Client: The target is a CYTH domain-containing protein from Treponema, possibly just one domain of it, and the binder is a nanobody. How does the starting design sit?

Target: MTEIEIKARVKDRAGLEERLNEIATFTMQVFRDDTYYGLTKETRCKLRVRRETLLTGGGEEKKTLLTYKRKEMRTLPDGSSSEVNDEKETAIQDADVLEAFLKDSGFLVTLKKHKDVKDWELCVKKESFPKEAEIGQDLTATFELCNVPPLGDFLEIEILSPVDNPCAIEAIQKKLHELLALVGIGEDQIENRYYSELLRAYGNQFA

Starting nanobody: EVQLVESGGGLVQAGGSLRLSCVASGITLEKDINAWYRQPPGNERDWVATIFKKLTIYADSVKGRFTVSRDNAKNTLYLQMNSLEPEDTATYYCWDFDNDIWGQGTLVTVSS

Predicted structure:
């Protein structure tokens, strides 16, 4: 499955939420608190501790995830570099113990991010794609209405594609732009930068 | 055969009004998301308005001047365009979300 997505800034959160409730089906709300760790700026190892609170109907589900990403840069015979990535994720029960160990072992907090997310889903009929895309099934568009302090509100729209041919990717990208327009989000609101880039530019003070 | 056919375009003076129609055949508009787009000469298609059930949404450039509506008995989508400006000159298209089909378009020319 290939994830294809688009992100845009939101001017009127309340109005957009009302429109999403009419066009799509609300599925969940989740709070995510991420803390990123690294040894020093020379290290290739990156760790993320993610604390999630999922709101479902009348209840809450909490879990904590450890994500480990290892990068290795190798010098090729022509003098250029090649990046090797290894990424693993697991649930853990007691992040406080782990974080105490990380800090005692010399890991530094490199970024903190909070994200309040509400999700809606909309069925995208297979007939709405060109035949050349070879999309043989209905797809789901997920609308994520996010608050990312101190950046503000964003809308992310994602479609998971069962195929990855260039025609399918292009068709889905076009569909994502159409979905933004359908909920009243202008092209000038599209944000191509990652949240990490935006947070650094804002001067993230809670590392 | 699934088809959308726009009509009602023409030449109008600035400040005037036009009503565009889009008749659908082979599909039922009532339960789908429908939209109007327009393509100014030499430019890309721009979103104008969306209708779904009772929900209507408009681009900022047309809000307050344009009204989208639907007659389910006639399977027809409408765009009422008031207080027209030369910048509204474009070929207007109706569009159906579930089937990703477009009409052939109807030209609106607003003279100053």
């Amino acid at each position: 499955m290939t994830e294809i997505e688009i992100k845009a800034r939101v001017k009127d959160r309340a109005g957009l939420e009302e429109r999403l409730n009419e066009i799509a089906t609300f599925t969940m709300q989740v709070f995510r608190d991420d803390t990123y760790y690294g040894l020093t700026k020379e290290t290739r190892c990156k760790l993320r501790v993610r604390r999630e609170t999922l709101l479902t109907g009348g209840g809450e589900e909490k879990k904590t995830l450890l994500t480990y990403k290892r990068k290795e840069m190798r010098t090729l015979p022509d003098g250029s570099s090649s990046e090797v990535n290894d990424e693993k994720e697991t649930a853990i029960q007691d992040a406080d113990v782990l974080e105490a160990f990380l800090k005692d072992s010399g890991f530094l907090v490199t970024l903190k991010k909070h994200k309040d997310v509400k999700d809606w889903e909309l069925c995208v009929k297979k007939e709405s794609f060109p035949k050349e895309a070879e999309i043989g099934q209905d797809l789901t568009a997920t609308f994520e209405l996010c608050n990312v302090p101190p950046l503000g509100d964003f809308l992310e729209i994602e479609i998971l594609s069962p195929v990855d041919n260039p025609c399918a990717i292009e068709a889905i990208q076009k569909k994502l732009h159409e979905l933004l327009a359908l909920v009243g989000i202008g092209e000038d609101q599209i944000e191509n930068r990652y949240y990490s880039e935006l947070l650094r530019a804002y001067g993230n003070q809670f590392a | 055969e699934v088809q959308l056919v726009e009509s009602g375009g023409g030449l109008v003076q600035a400040g005037g009004s036009l009503r565009l129609s889009c008749v659908a055949s082979g599909i039922t508009l009532e339960k789908d998301i429908n939209a109007w787009y327009r393509q100014p000469p030499g430019n890309e298609r721009d979103w104008v308005a969306t209708i779904f059930k009772k929900l209507t949404i408009y681009a900022d450039s047309v809000k307050g001047r344009f009204t989208v509506s639907r007659d389910n008995a006639k399977n027809t989508l409408y765009l009422q365009m008031n207080s027209l400006e030369p910048e509204d000159t474009a070929t207007y298209y109706c569009w159906d979300f579930d089937n990703d089909i477009w009409g052939q378009g109807t030209l609106v020319t607003v003279s100053s």

Consultant: The structures and binding effects are all computed, not measured, and may be mistaken. Numbering runs sequentially along each chain, with no antibody scheme.

The binder covers two helical stretches of the target and a neighboring strand and loop. Target L182 is central, touched by binder I33 in CDR1, T50 in CDR2, and W95 and F97 in CDR3. Binder F52, L55 and I57 in CDR2 lie along the helix bearing target R19, E22 and I23, while framework W47 meets target A181 and G184. Binder D98 and D100 reach the target's K125 to S128 region.

Client: What does K54→R/N99→Y/D100→N do to the binder?

Consultant: It ranks far better and becomes the best design so far. In CDR3, D100 sits near target E178, where like charges repel. Neutral N100 removes that pairing and hydrogen-bonds to the backbone of target S128. N99 only grazes target E127 and S128, whereas the larger Y99 rests against E127. Position 54 in CDR2 has no steady contact either way. Binder I33 also gains target L122, and D98 loses its backbone hydrogen bond with S128. Charge relief and extra packing plausibly help, but this step cannot divide the credit.

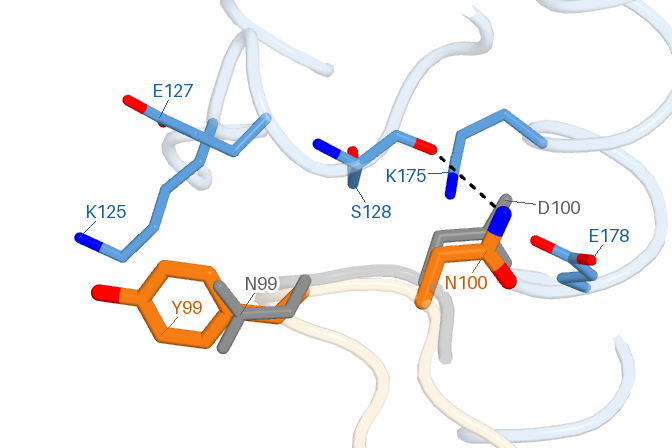
D100→N and N99→Y near target E127, S128 and E178, with old side chains gray, new ones orange and target residues blue. In every panel, a dashed line is a polar contact in that particular model; the text goes by what most predictions agree on, which may be fewer bonds.

Client: And Y99→N on that design?

Consultant: It ranks worse, so Y99 stays. Asparagine again just brushes target E127 and S128. D98 regains its backbone bond, but binder I33 loses target L122 and L55 loses E22. Tyrosine therefore contributes, perhaps partly by influencing how the other loops sit.

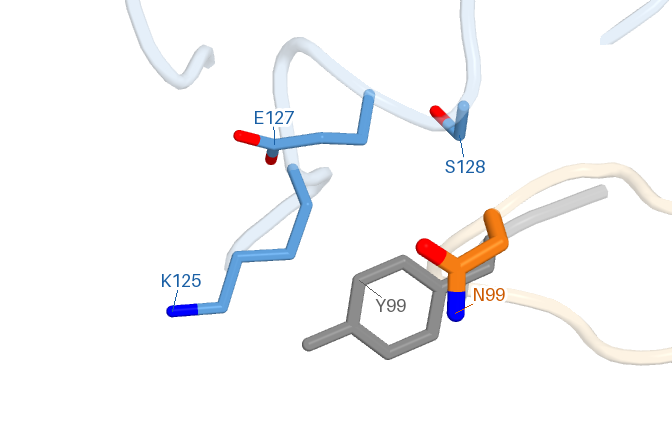
Y99→N beside target K125, E127 and S128.

Client: How about I33→V/I57→N/D98→E?

Consultant: The calculation strongly disfavors it and finds no reliable binding arrangement. Valine shortens the side chain touching target I23, L122 and L182. Asparagine puts a polar group where I57 meets target R19 and V183, and glutamate lengthens the residue beside K125. Any of these could be responsible.

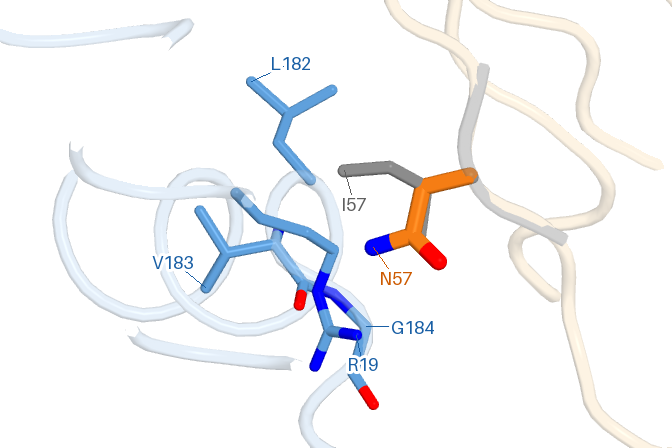
I57→N near target R19 and V183, with the variant laid onto the earlier design's pose.

Client: What about I33→Y/I57→Y/Y99→E?

Consultant: That is predicted to be severely damaging, with no trustworthy complex. Bulky tyrosines may crowd the hydrophobic sites both isoleucines occupy, and E99 would put an acid beside target E127. Their effects cannot be separated here.

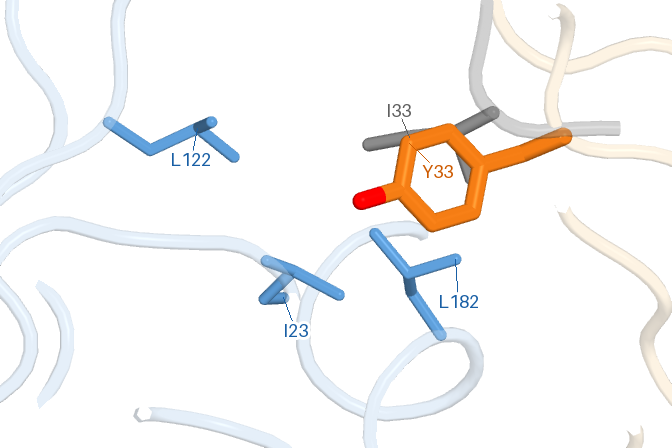
I33→Y with target I23, L122 and L182.

Client: How does L55→F/I57→L/D98→G fare?

Consultant: It underperforms badly in silico, leaving the binder's placement uncertain. L55 lies against target R19 and E22, and I57 against R19 and V183. Both stay hydrophobic but change shape, while glycine removes the side chain touching K125 and may loosen CDR3. No single cause stands out.

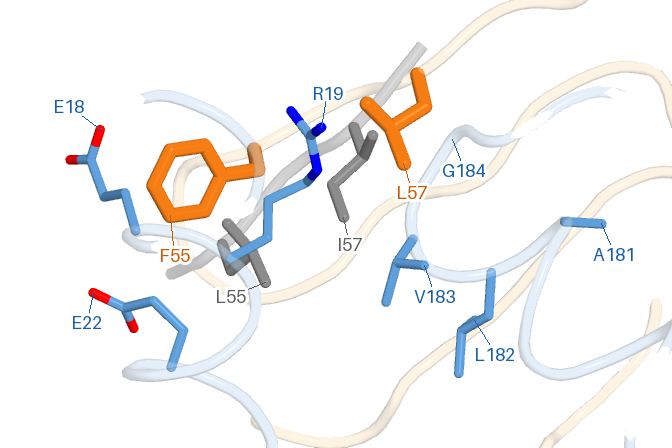
I57→L and L55→F near target R19, E22 and V183.

Client: And D98→E alone?

Consultant: It ranks far worse, again without a credible docking position. The charge is unchanged and the side chain only one methylene longer, so I infer that aspartate's short geometry matters, either against target K125 or in shaping CDR3. This substitution could by itself account for the result of I33→V/I57→N/D98→E.

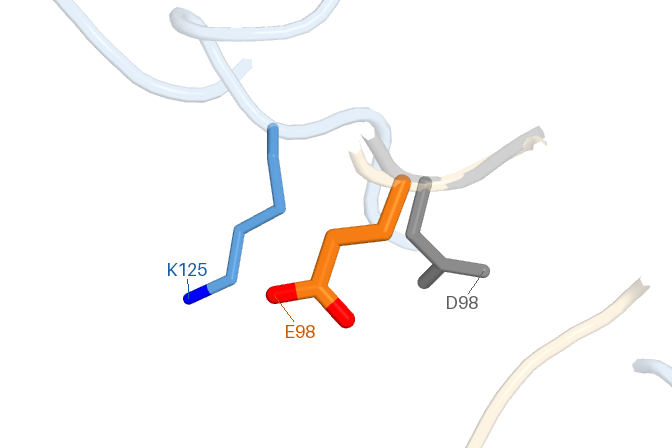
D98→E next to target K125.

Client: What happens with I33→W/W95→R/D98→F?

Consultant: The set is predicted to be strongly deleterious. W33 keeps target L182 but trades I23 and L122 for K175, E178 and L179. R95 forms a salt bridge with target E178, giving up tryptophan's packing on E178 and L182. F98 still touches K125 and makes a backbone hydrogen bond with S128. The binder shifts, W47 leaves target A181 and G184, and T50 loses a hydrogen bond to L182. The new contacts apparently do not repay the loss of the original fit.

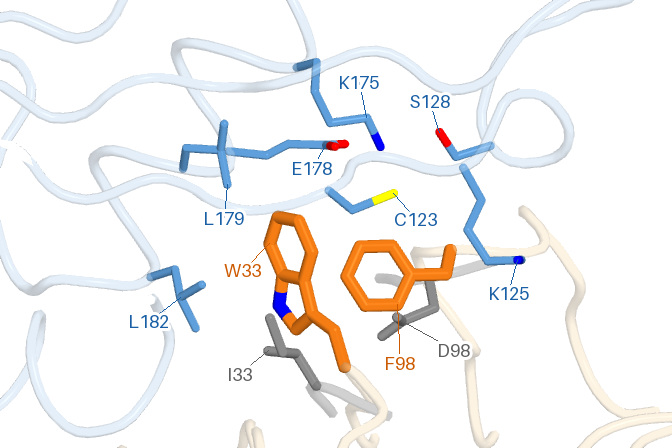
I33→W and D98→F among target K125, S128, K175, E178, L179 and L182.

Client: What does T50→V do?

Consultant: It is heavily disfavored by the calculation, and no dependable complex emerges. In the best design so far, T50 both touches target L182 and hydrogen-bonds to its backbone. Valine is nearly the same size but has a methyl in place of the hydroxyl, which suggests that this bond helps anchor CDR2.

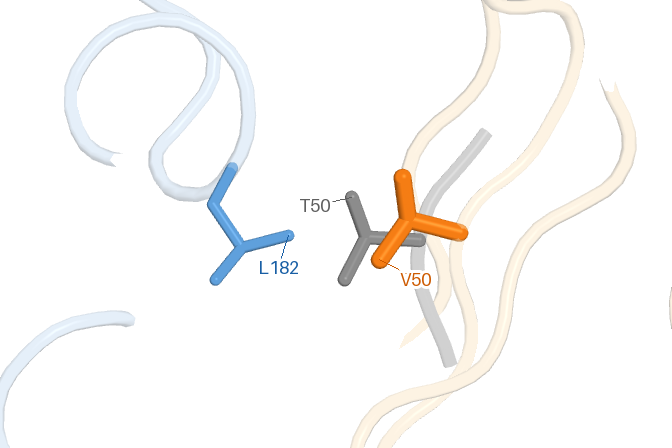
T50→V beside target L182.

Client: And N34→M?

Consultant: It outperforms the best design so far in silico and is carried forward. Neither side chain at this CDR1 position holds a steady contact with the target, and binder Y99 even loses its contact with E127. The contacts do not explain the gain. Methionine might improve packing within the nanobody, next to I33, but that is conjecture.

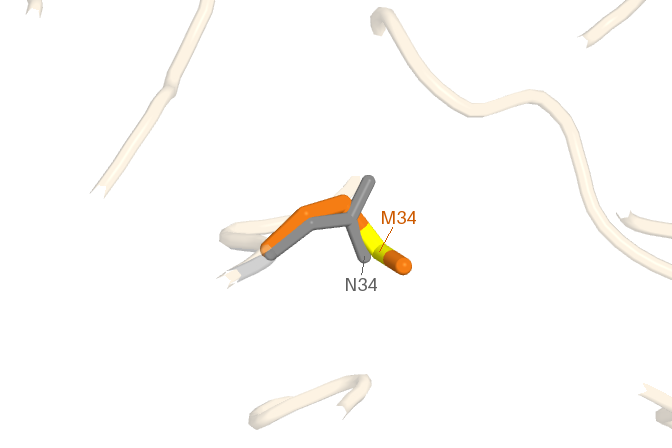
N34→M, with no target residue close enough to be drawn.

Client: With M34 in place, what about W95→T?

Consultant: The prediction is that it is highly damaging. Tryptophan spans target E178 and L182, whereas the small threonine makes no lasting contact. Binder T50 loses its hydrogen bond too, I33 loses target I23, and L55 exchanges E22 for I23. Added backbone bonds from binder D98 and N100 to target S128 and E127 do not compensate. The large ring seems to support the surrounding interface as well as supplying its own packing.

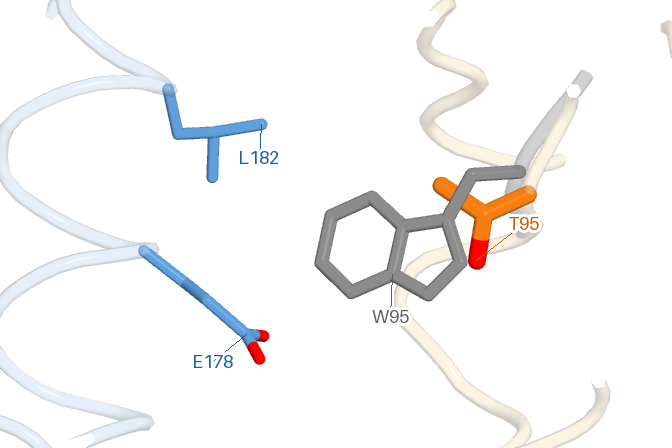
W95→T facing target E178 and L182.

Client: How does L55→H/I57→L/F97→M rank?

Consultant: Much worse, with no convincing placement on the target. F97 sits among target L122, K175, L179 and L182, and a flexible methionine may fill that space less well. Histidine makes position 55 more polar, and leucine moves the branch point at 57. The blame cannot be assigned to one of them.

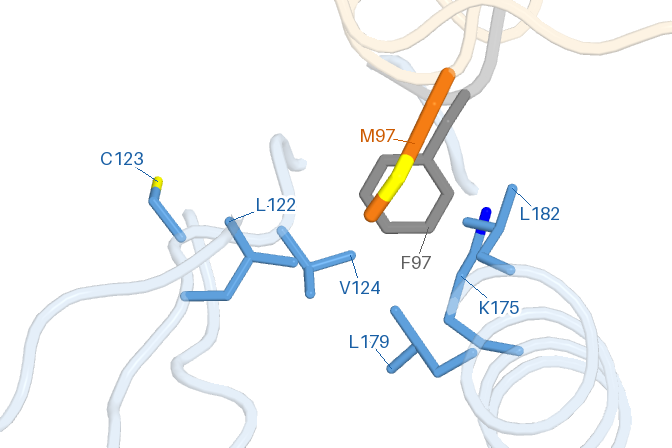
F97→M near target L122, K175, L179 and L182, with the variant laid onto the earlier design's pose.

Client: And I33→V/I57→T/F97→Y?

Consultant: This combination underperforms by a wide margin in silico, and its binding mode is unresolved. It trims both isoleucines, which pack against target L182 and V183 respectively, and adds hydroxyls at 57 and 97. Poorer hydrophobic packing is a plausible reason, though the substitutions are confounded.

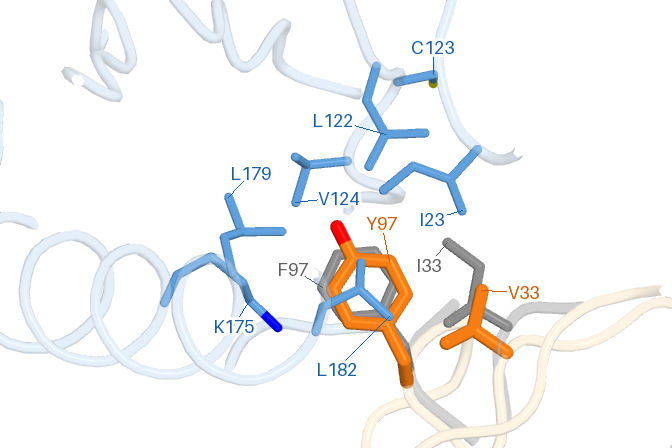
F97→Y and I33→V near target I23, L122, L179 and L182.

Client: What about F97→Y by itself?

Consultant: It is predicted to be very deleterious. Tyrosine keeps target L122, L179 and L182 and gains a hydrogen bond to the backbone of C123, but loses K175. Target I23 also loses binder I33 and picks up L55. Accommodating the hydroxyl probably displaces the ring, at a cost the new bond does not cover.

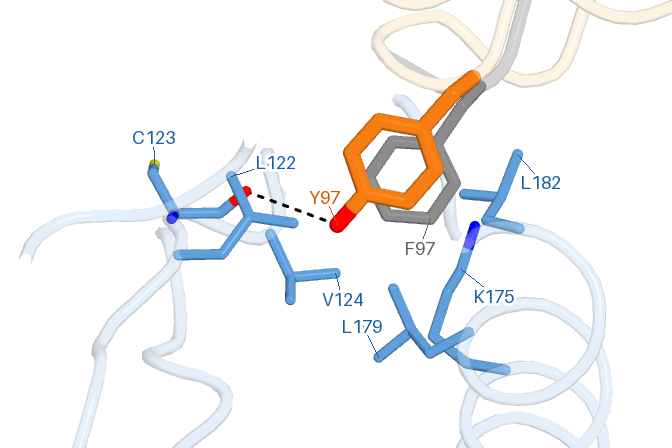
F97→Y among target L122, C123, K175, L179 and L182.

Client: How does M34→V/I57→L/N100→G do?

Consultant: The calculation disfavors it sharply and cannot place the binder with confidence. Glycine removes the side chain engaging target S128, leucine reshapes the contact with R19 and V183, and valine replaces the methionine gained earlier. Every set containing I57→L has fared poorly, but always alongside other substitutions.

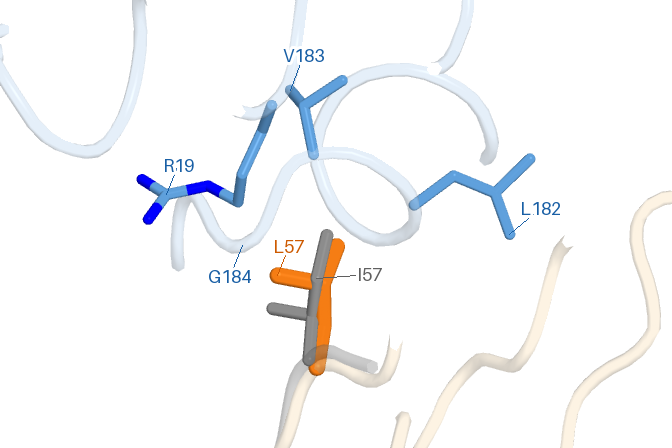
I57→L near target R19, L182, V183 and G184.

Client: And T50→S/F52→Y/D98→G?

Consultant: It ranks far below the best design so far, with no well-defined complex. Serine keeps a hydroxyl but lacks threonine's methyl beside target L182. Tyrosine adds a polar tip where F52 lies on target E22 and I23, and glycine strips the side chain from K125. This does not show whether serine alone would be tolerated.

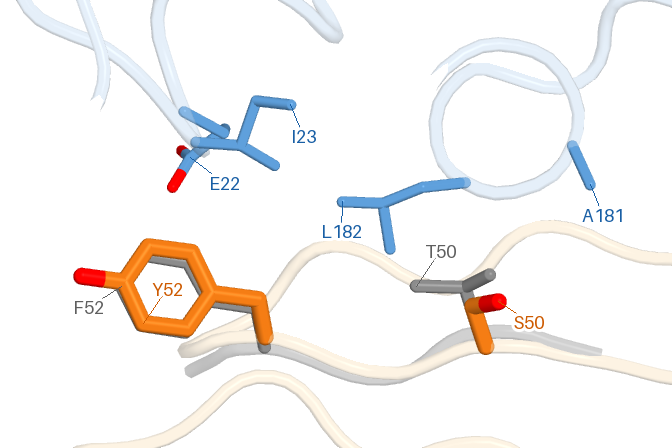
F52→Y and T50→S near target E22, I23, A181 and L182.

Client: What does F52→K/W95→H/F97→M do?

Consultant: Those substitutions are predicted to be very damaging together. K52 touches target I23 and L182 instead of E22 and I23, H95 has no stable contact, and M97 leaves the leucine-lined site for E178. The binder shifts, bringing its K53 and R54 onto target E22, while I33 loses I23 and L122 and W47 loses A181. Replacing these aromatic side chains together seems to dismantle the hydrophobic center.

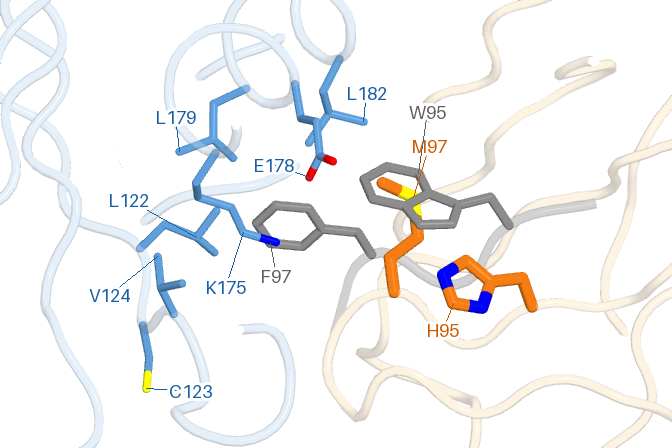
F97→M and W95→H near target L122, E178, L179 and L182.

Client: Which design is best overall?

Consultant: The one carrying N34→M/K54→R/N99→Y/D100→N. It ranks far better than the start, and its interface is predicted with confidence.

Final nanobody: EVQLVESGGGLVQAGGSLRLSCVASGITLEKDIMAWYRQPPGNERDWVATIFKRLTIYADSVKGRFTVSRDNAKNTLYLQMNSLEPEDTATYYCWDFDYNIWGQGTLVTVSS

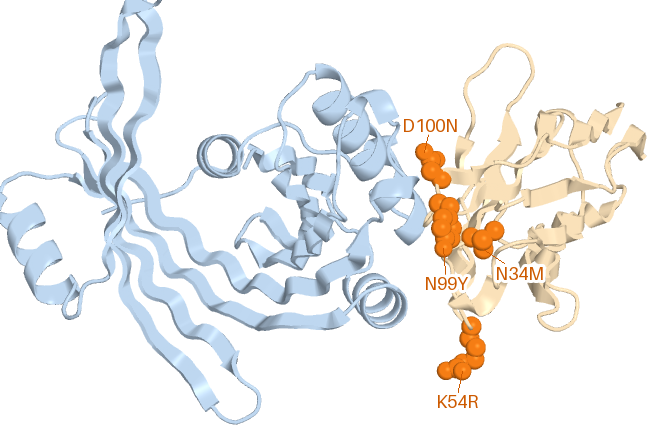
The whole final complex, with the target pale blue, the binder pale orange and side chains that differ from the start as orange spheres.

Client: So what does this target want from a binder?

Consultant: The predictions favor a closely fitted hydrophobic center around target L182. Single substitutions support a large aromatic at binder 95, phenylalanine rather than tyrosine at 97, and threonine at 50 to bond with the target's backbone. Binder I33, F52, L55 and I57 extend the packing over target R19, E22, I23, L122 and V183, although they change only in combinations, so their individual needs are less certain. W47 covers target A181 and G184 and is never varied.

At the edge, the predictions favor aspartate over glutamate at binder 98 and tyrosine over asparagine at 99. Neutral N100 looks suitable near target S128 and E178, but neither it nor R54 is isolated. Methionine is favored at 34, probably indirectly.

The calculations argue against shrinking W95, removing the hydroxyl at 50, adding one at 97 or lengthening D98, and they hint at keeping negative charge away from target E178. In these models, a new hydrogen bond or salt bridge does not make up for disturbing the central packing.